Designing a minibinder for a bacterial arsenate reductase family protein

The target is a bacterial arsenate reductase family protein: MYDFYWYPKCSTCRKAKAKLDELGIDYQAIDLKETPPSQKNFEKWFKEADFPIKKFFNTSGLVYRDLNLKDKLATLSEKEMAELLSSNGMLIKRPLLVKNGQVQQIGFKESSYEKI

The starting minibinder: NKLKKYAKFFIDELTDFIKGIIKVLKQSRRNGWSRRELKDGLEDEINDFTDFLEEFPPAVIQEIKRLLQ

Predicted starting complex, target first:
């Protein structure tokens, strides 16, 4: 069973959700803004996932730009970065697909979702 | 004042989008990408820009439209 973290008004997230439905994948939809992953989740994922830490950030987002993270991110510890992501769901790159506590996809790429 | 901030953010992201598209096209030519590999690269850039635009308040979008007329 997958946890699908999404922002419902995001068109990219809607495309990803429709693809999961088309593929017949069992998932639980979790509103990223209301229920972001915990700081402990991000700290674990930074160490275990096959993704660079920056990939977890919505680097094109207004919050990311407003906090000037483009210049500051390299100065933050992993704990600080995990705290930021868990405290503001709009900072998290969406959609986020998790299975058994392990990150499967960050963002939506149709070809990657077809291989689930 | 918020409008100036949002206008700067829009210009910066549009610049990043254009650079990203150019990078994808250059990599496609250099590496002989398939149609699917090219589509994947372009899709990433388009989705990022679309998601960015969706974060803007509607009032800000309307004001930008007025200024472009």
């Amino acid at each position: 069973m997958y946890d699908f973290y999404w922002y419902p008004k995001c068109s990219t997230c809607r495309k990803a959700k429709a693809k999961l439905d088309e593929l017949g994948i069992d998932y639980q939809a979790i509103d990223l803004k209301e229920t972001p992953p915990s700081q402990k989740n991000f700290e674990k994922w930074f160490k275990e996932a096959d993704f660079p830490i920056k990939k977890f950030f919505n680097t094109s987002g207004l919050v990311y730009r407003d906090l000037n993270l483009k210049d500051k991110l390299a100065t933050l510890s992993e704990k600080e970065m995990a705290e930021l992501l868990s405290s503001n769901g709009m900072l998290i790159k969406r959609p986020l697909l998790v299975k058994n506590g392990q990150v499967q996809q960050i963002g939506f790429k149709e070809s990657s979702y077809e291989k689930i | 004042n918020k409008l100036k901030k949002y206008a700067k953010f829009f210009i910066d992201e549009l610049t990043d989008f254009i650079k990203g598209i150019i990078k994808v096209l250059k990599q496609s030519r250099r590496n002989g990408w398939s149609r699917r590999e090219l589509k994947d690269g372009l899709e990433d850039e388009i989705n990022d820009f679309t998601d960015f635009l969706e974060e803007f308040p509607p009032a800000v979008i309307q004001e930008i439209k007025r200024l472009l007329q």

Nothing here was measured; the structures and outcomes alike are computed predictions.

Of the starting design and the F9Y/D51N variant, the better predicted binder was the variant. In binder helix 1, Tyr9 kept phenylalanine's packing against target Leu62 and Arg65 and added a hydrogen bond to Asp66. In helix 2, Asn51 shed a charge but still hydrogen-bonded to target Thr12. Either mutation could have helped, and both were carried forward.

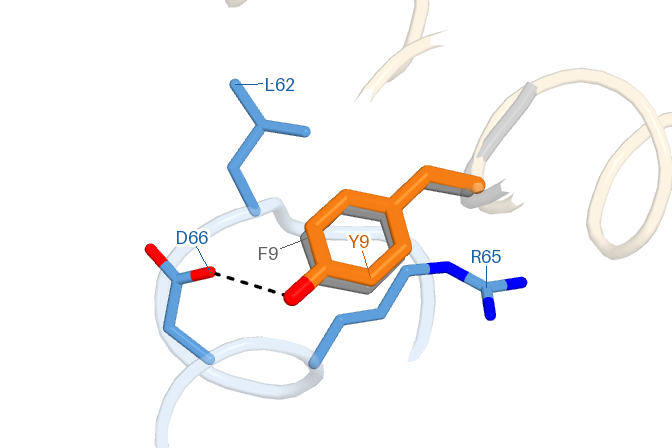
F9Y beside target Leu62, Arg65 and Asp66, with the old side chain gray, the new one orange and target residues blue. These views use one predicted model apiece and draw its polar contacts as dashes; the text counts only contacts that most of the models share.

The E54S variant seemed, in the prediction, to bind far less strongly than the best design so far. Binder Glu54, in helix 2, had hydrogen-bonded to both the backbone and side chain of target Ser11. Serine was probably too short to do the same, and the model could not place the binder reliably.

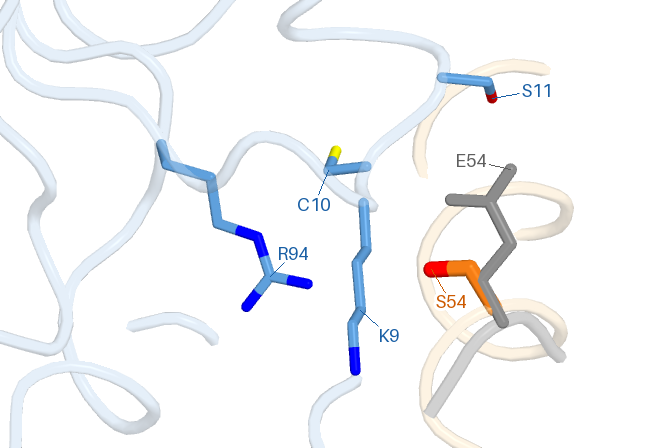
E54S near target Lys9, Cys10, Ser11 and Arg94.

The model said E55K greatly weakened the interface. In binder helix 2, Glu55 had formed a salt bridge with target Arg94 and hydrogen bonds to Asn58 and the Leu62 backbone. Lysine gave no dependable binding arrangement, plausibly because it cannot accept those bonds and would repel the arginine.

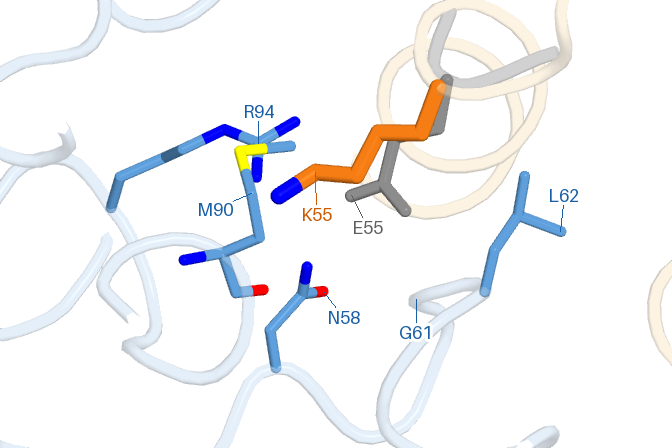
E55K laid onto the earlier design's pose, near target Asn58, Leu62 and Arg94.

Compared with the best design so far, D12Q/D40Y showed a loss of predicted affinity. Binder Gln12, in helix 1, gained a hydrogen bond to target Arg65, but binder Asp16 lost its salt bridge to that residue. In helix 2, Tyr40 traded aspartate's hydrogen bond to target Ser111 for packing against Glu110 and Ser111. The new contacts apparently did not repay the losses.

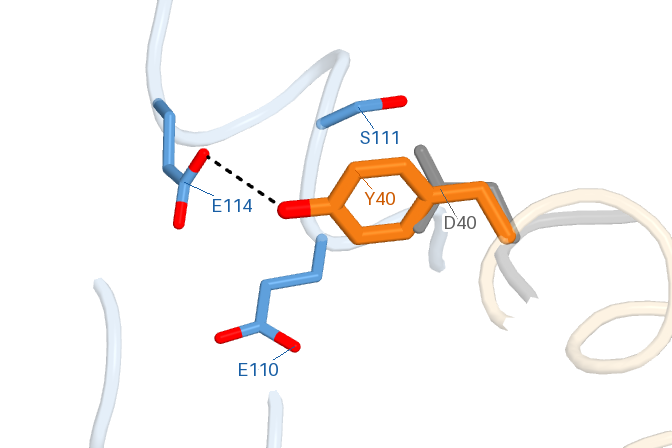
D40Y beside target Glu110, Ser111 and Glu114.

Following E55L, the binder was expected to bind much less tightly. Its position on the target became uncertain. Leucine might have imitated binder Glu55's packing against target Leu62 and Met90, but not its polar bonds, suggesting that a greasy side chain was not enough.

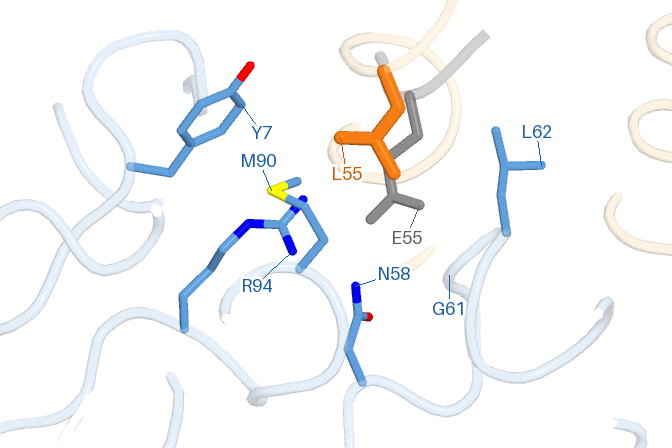
E55L among target Asn58, Leu62, Met90 and Arg94.

Relative to the best design so far, F56L was predicted to favor complex formation, and it was kept. In binder helix 2, Phe56 had rested against target Leu62, which the smaller leucine only grazed. Binder Glu13 meanwhile gained packing against target Arg65, so removing the ring may have let the helices settle better.

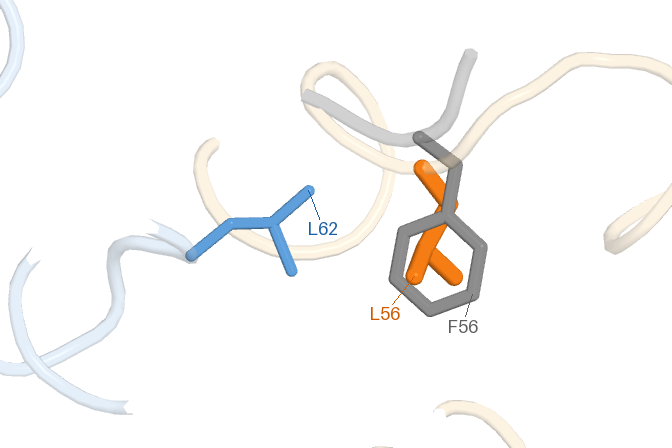
F56L next to target Leu62.

Between N47Y and the best design so far, neither was clearly the better predicted binder, so asparagine stayed. Binder Asn47, in helix 2, had hydrogen-bonded to target Lys15 and the Phe108 backbone. Tyrosine lost those bonds but lay against target Thr12 and Phe108, perhaps an even trade.

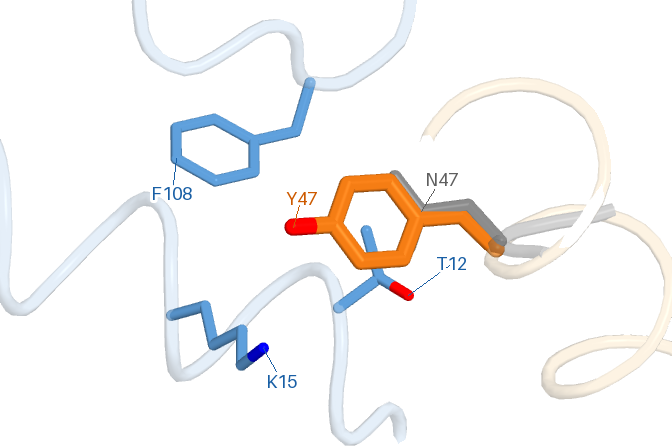
N47Y with target Thr12, Lys15 and Phe108.

The D12W/N47E variant appeared to bind less strongly in the model. Binder Trp12 replaced a salt bridge to target Arg65 with packing, while binder Glu47 lost asparagine's hydrogen bonds and only skimmed target Thr12 and Phe108. New hydrogen bonds from binder Asp48 and Asn51 to target Ser60 evidently did not compensate.

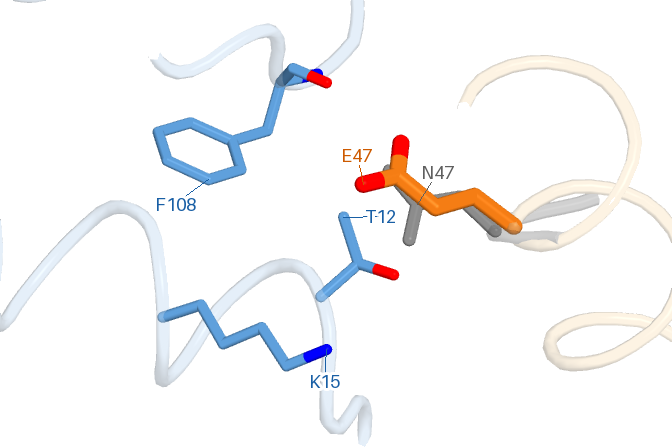
N47E near target Thr12, Lys15 and Phe108.

According to the model, R36V/D48T left the interface about as strong, and it was not adopted. These helix 2 mutations removed salt bridges from binder Arg36 to target Glu114 and from binder Asp48 to target Lys93. The bridges may have added little, as often happens when water competes for charged groups.

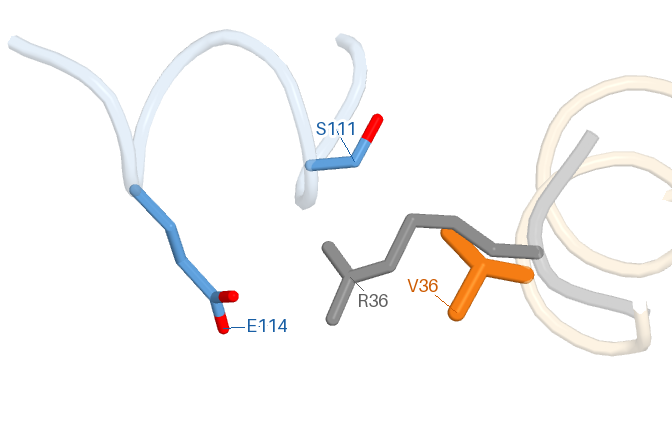
R36V beside target Ser111 and Glu114.

Against the best design so far, D16K/D44E showed a gain in computed affinity. In binder helix 1, Lys16 exchanged aspartate's salt bridge with target Arg65 for hydrogen bonds to Thr59 and Ser60 in a target loop. In helix 2, the longer Glu44 kept the bridge to target Lys109 and also packed against it. Extra reach may have helped at either site, and both mutations were retained.

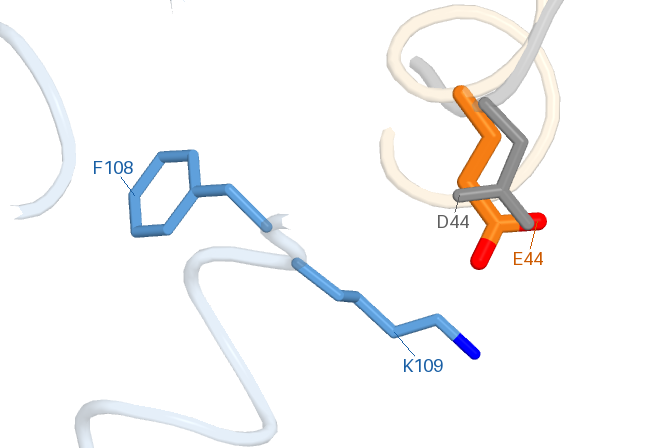
D44E with target Phe108 and Lys109.

With Y6M/D48E, the binder was predicted to hold the target less tightly. In binder helix 1, Met6 lost most of tyrosine's contact with target Leu62. Binder Glu48 kept the salt bridge to target Lys93 and added a hydrogen bond to Ser60. Either the lost packing or the longer acid could have been responsible.

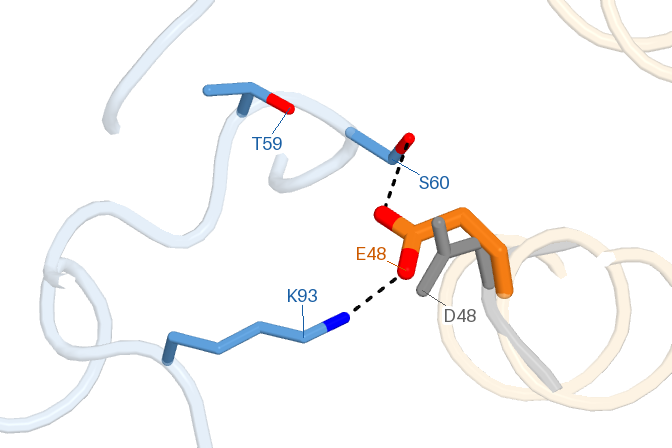
D48E near target Thr59, Ser60 and Lys93.

E13D seemed to disfavor the modelled complex relative to the best design so far. In binder helix 1, Asp13 preserved the salt bridge with target Arg65, but lost glutamate's packing and its hydrogen bond to Ser60. Binder Asp12 and Lys16 also lost bonds to those target residues. With the charge unchanged, length was the likely issue.

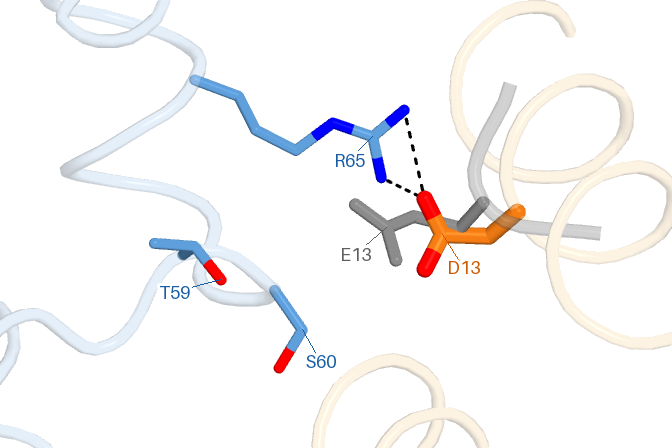
E13D beside target Thr59, Ser60 and Arg65.

Neither K8T/E43Q nor the best design so far stood out as the better predicted binder, so the pair was dropped. Position 8, in binder helix 1, made no lasting target contact either way. In helix 2, Gln43 removed a negative charge near target Glu110, but binder Lys39 lost its bridge to that glutamate, possibly cancelling the relief.

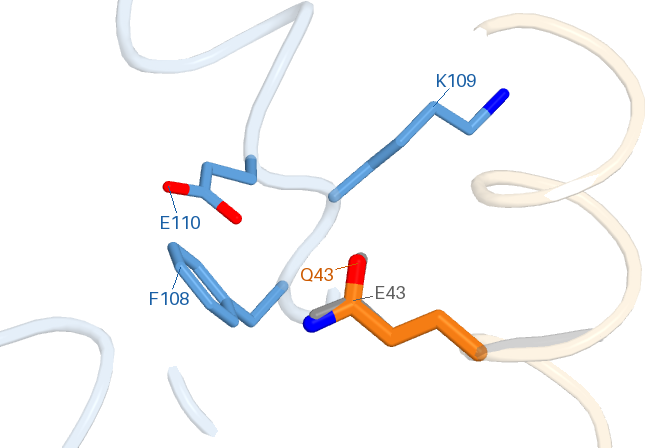
E43Q with target Phe108, Lys109 and Glu110.

The E44R variant seemed, by prediction, to bind about as strongly as the best design so far, and was not kept. Binder Arg44 gave up glutamate's packing and salt bridge with target Lys109 and found no stable partner. That tolerance hints that Lys16 mattered more in the earlier D16K/D44E pair.

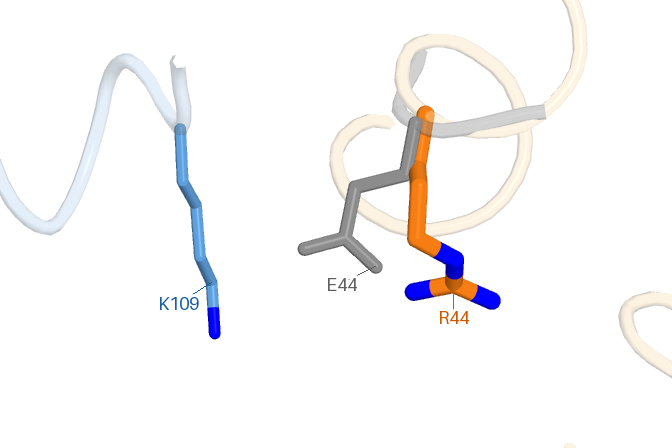
E44R near target Lys109.

The model indicated that N47Q left interface strength essentially unchanged, and asparagine stayed again. Binder Gln47 still leaned on target Thr12 but hydrogen-bonded to the Phe108 backbone instead of Lys15. Binder Glu44 also let go of target Lys109, without evident cost.

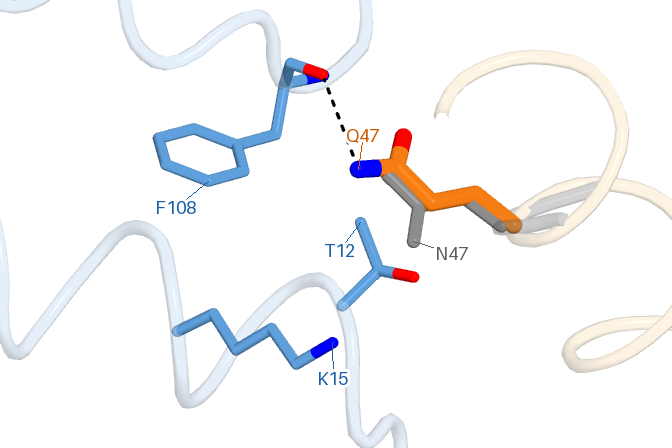
N47Q beside target Thr12, Lys15 and Phe108.

In comparison with the best design so far, Y6M/N51W showed a large loss of predicted affinity. Yet binder Met6 still contacted target Leu62, and binder Trp51 kept a hydrogen bond to target Thr12 while pressing against Cys10, Thr12, Lys93 and Arg94. These contacts do not explain the drop, though the bulky ring may have crowded the target's loops.

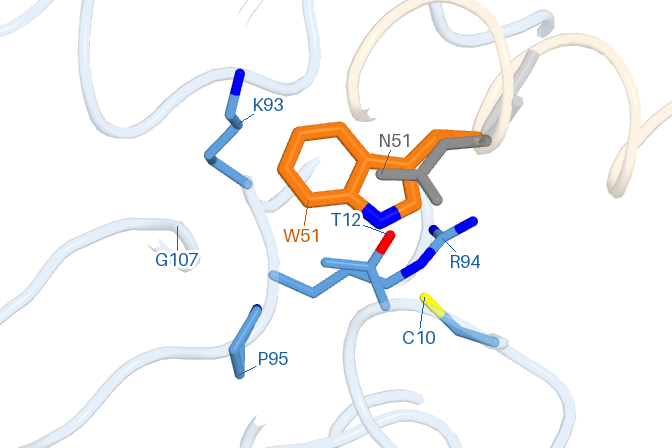
N51W among target Cys10, Thr12, Lys93 and Arg94.

After Y9Q/N47H, binding was expected to be less tight. Binder Gln9 lost tyrosine's contact with target Leu62 and its hydrogen bond to Asp66. Binder His47 bonded to target Thr12 instead of Lys15. Since position 47 had tolerated tyrosine and glutamine, position 9 is the likelier cause, although it was not tested alone.

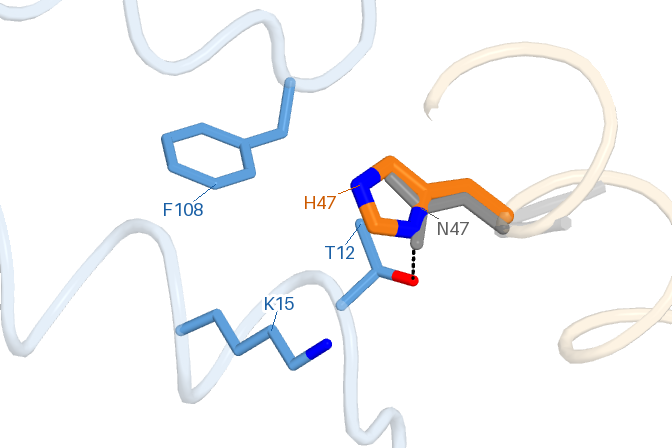
N47H with target Thr12, Lys15 and Phe108.

P57I appeared to favor complex formation in the model, and it joined the best design so far. Binder Pro57, in helix 2, had only brushed target Leu62, and isoleucine made no consistent contact, while binder Tyr6 and Glu44 lost contacts. The interface offers no explanation, but proline disrupts helices, so replacing it may have steadied the backbone near binder Glu55.

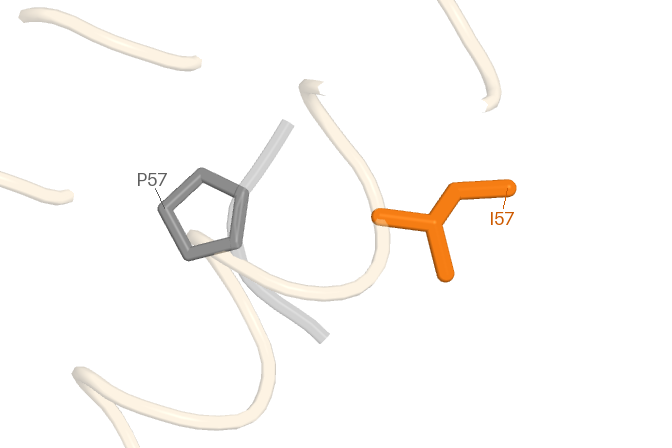
P57I, with the old binder laid onto the new pose and no target residue close enough to draw.

Of E55T and the best design so far, the latter was the better predicted binder. Binder Thr55 still touched target Leu62 but lost the bonds to Asn58, Arg94 and the Leu62 backbone. A short, neutral side chain apparently could not stand in for the carboxylate.

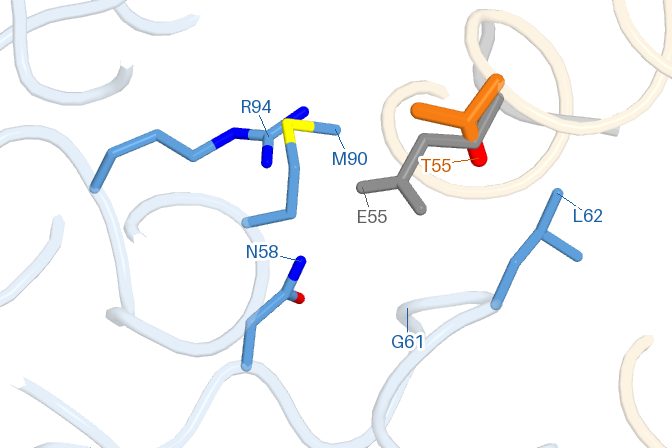
E55T near target Asn58, Leu62, Met90 and Arg94.

The best design overall carried F9Y/D16K/D44E/D51N/F56L/P57I and was predicted to bind far better than the start: NKLKKYAKYFIDELTKFIKGIIKVLKQSRRNGWSRRELKDGLEEEINDFTNFLEELIPAVIQEIKRLLQ

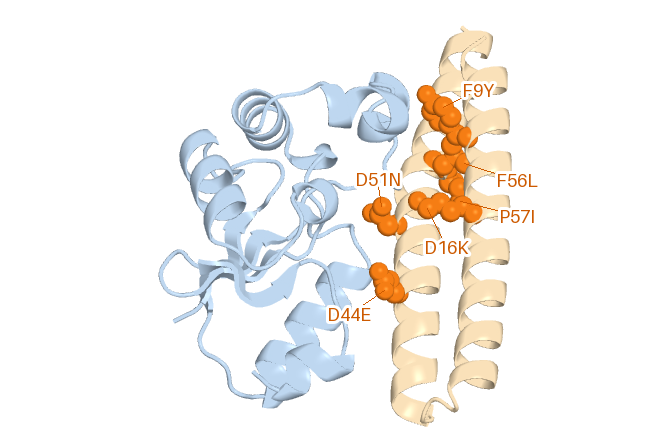
The final complex, with the target pale blue, the binder pale orange and side chains that differ from the start as orange spheres.

Against this target, the predictions favor a binder anchored by glutamates: Glu55 facing target Asn58, Arg94 and the Leu62 backbone, Glu54 facing target Ser11, and Glu13 reaching target Ser60 and Arg65. Around them, the preferred designs had tyrosine at binder position 9 against target Leu62, Arg65 and Asp66, lysine at 16 and a compact asparagine at 51, though these were only tested in pairs of mutations. Leucine was favored over phenylalanine at 56, and isoleucine over proline at 57, despite little direct contact.

Binder positions 36, 43, 44 and 48 looked more forgiving, and 47 accepted tyrosine or glutamine. The predictions argue against shortening the anchoring glutamates or removing the negative charge at 55 and, more tentatively, against a bulky ring at 51 or losing the ring at 9.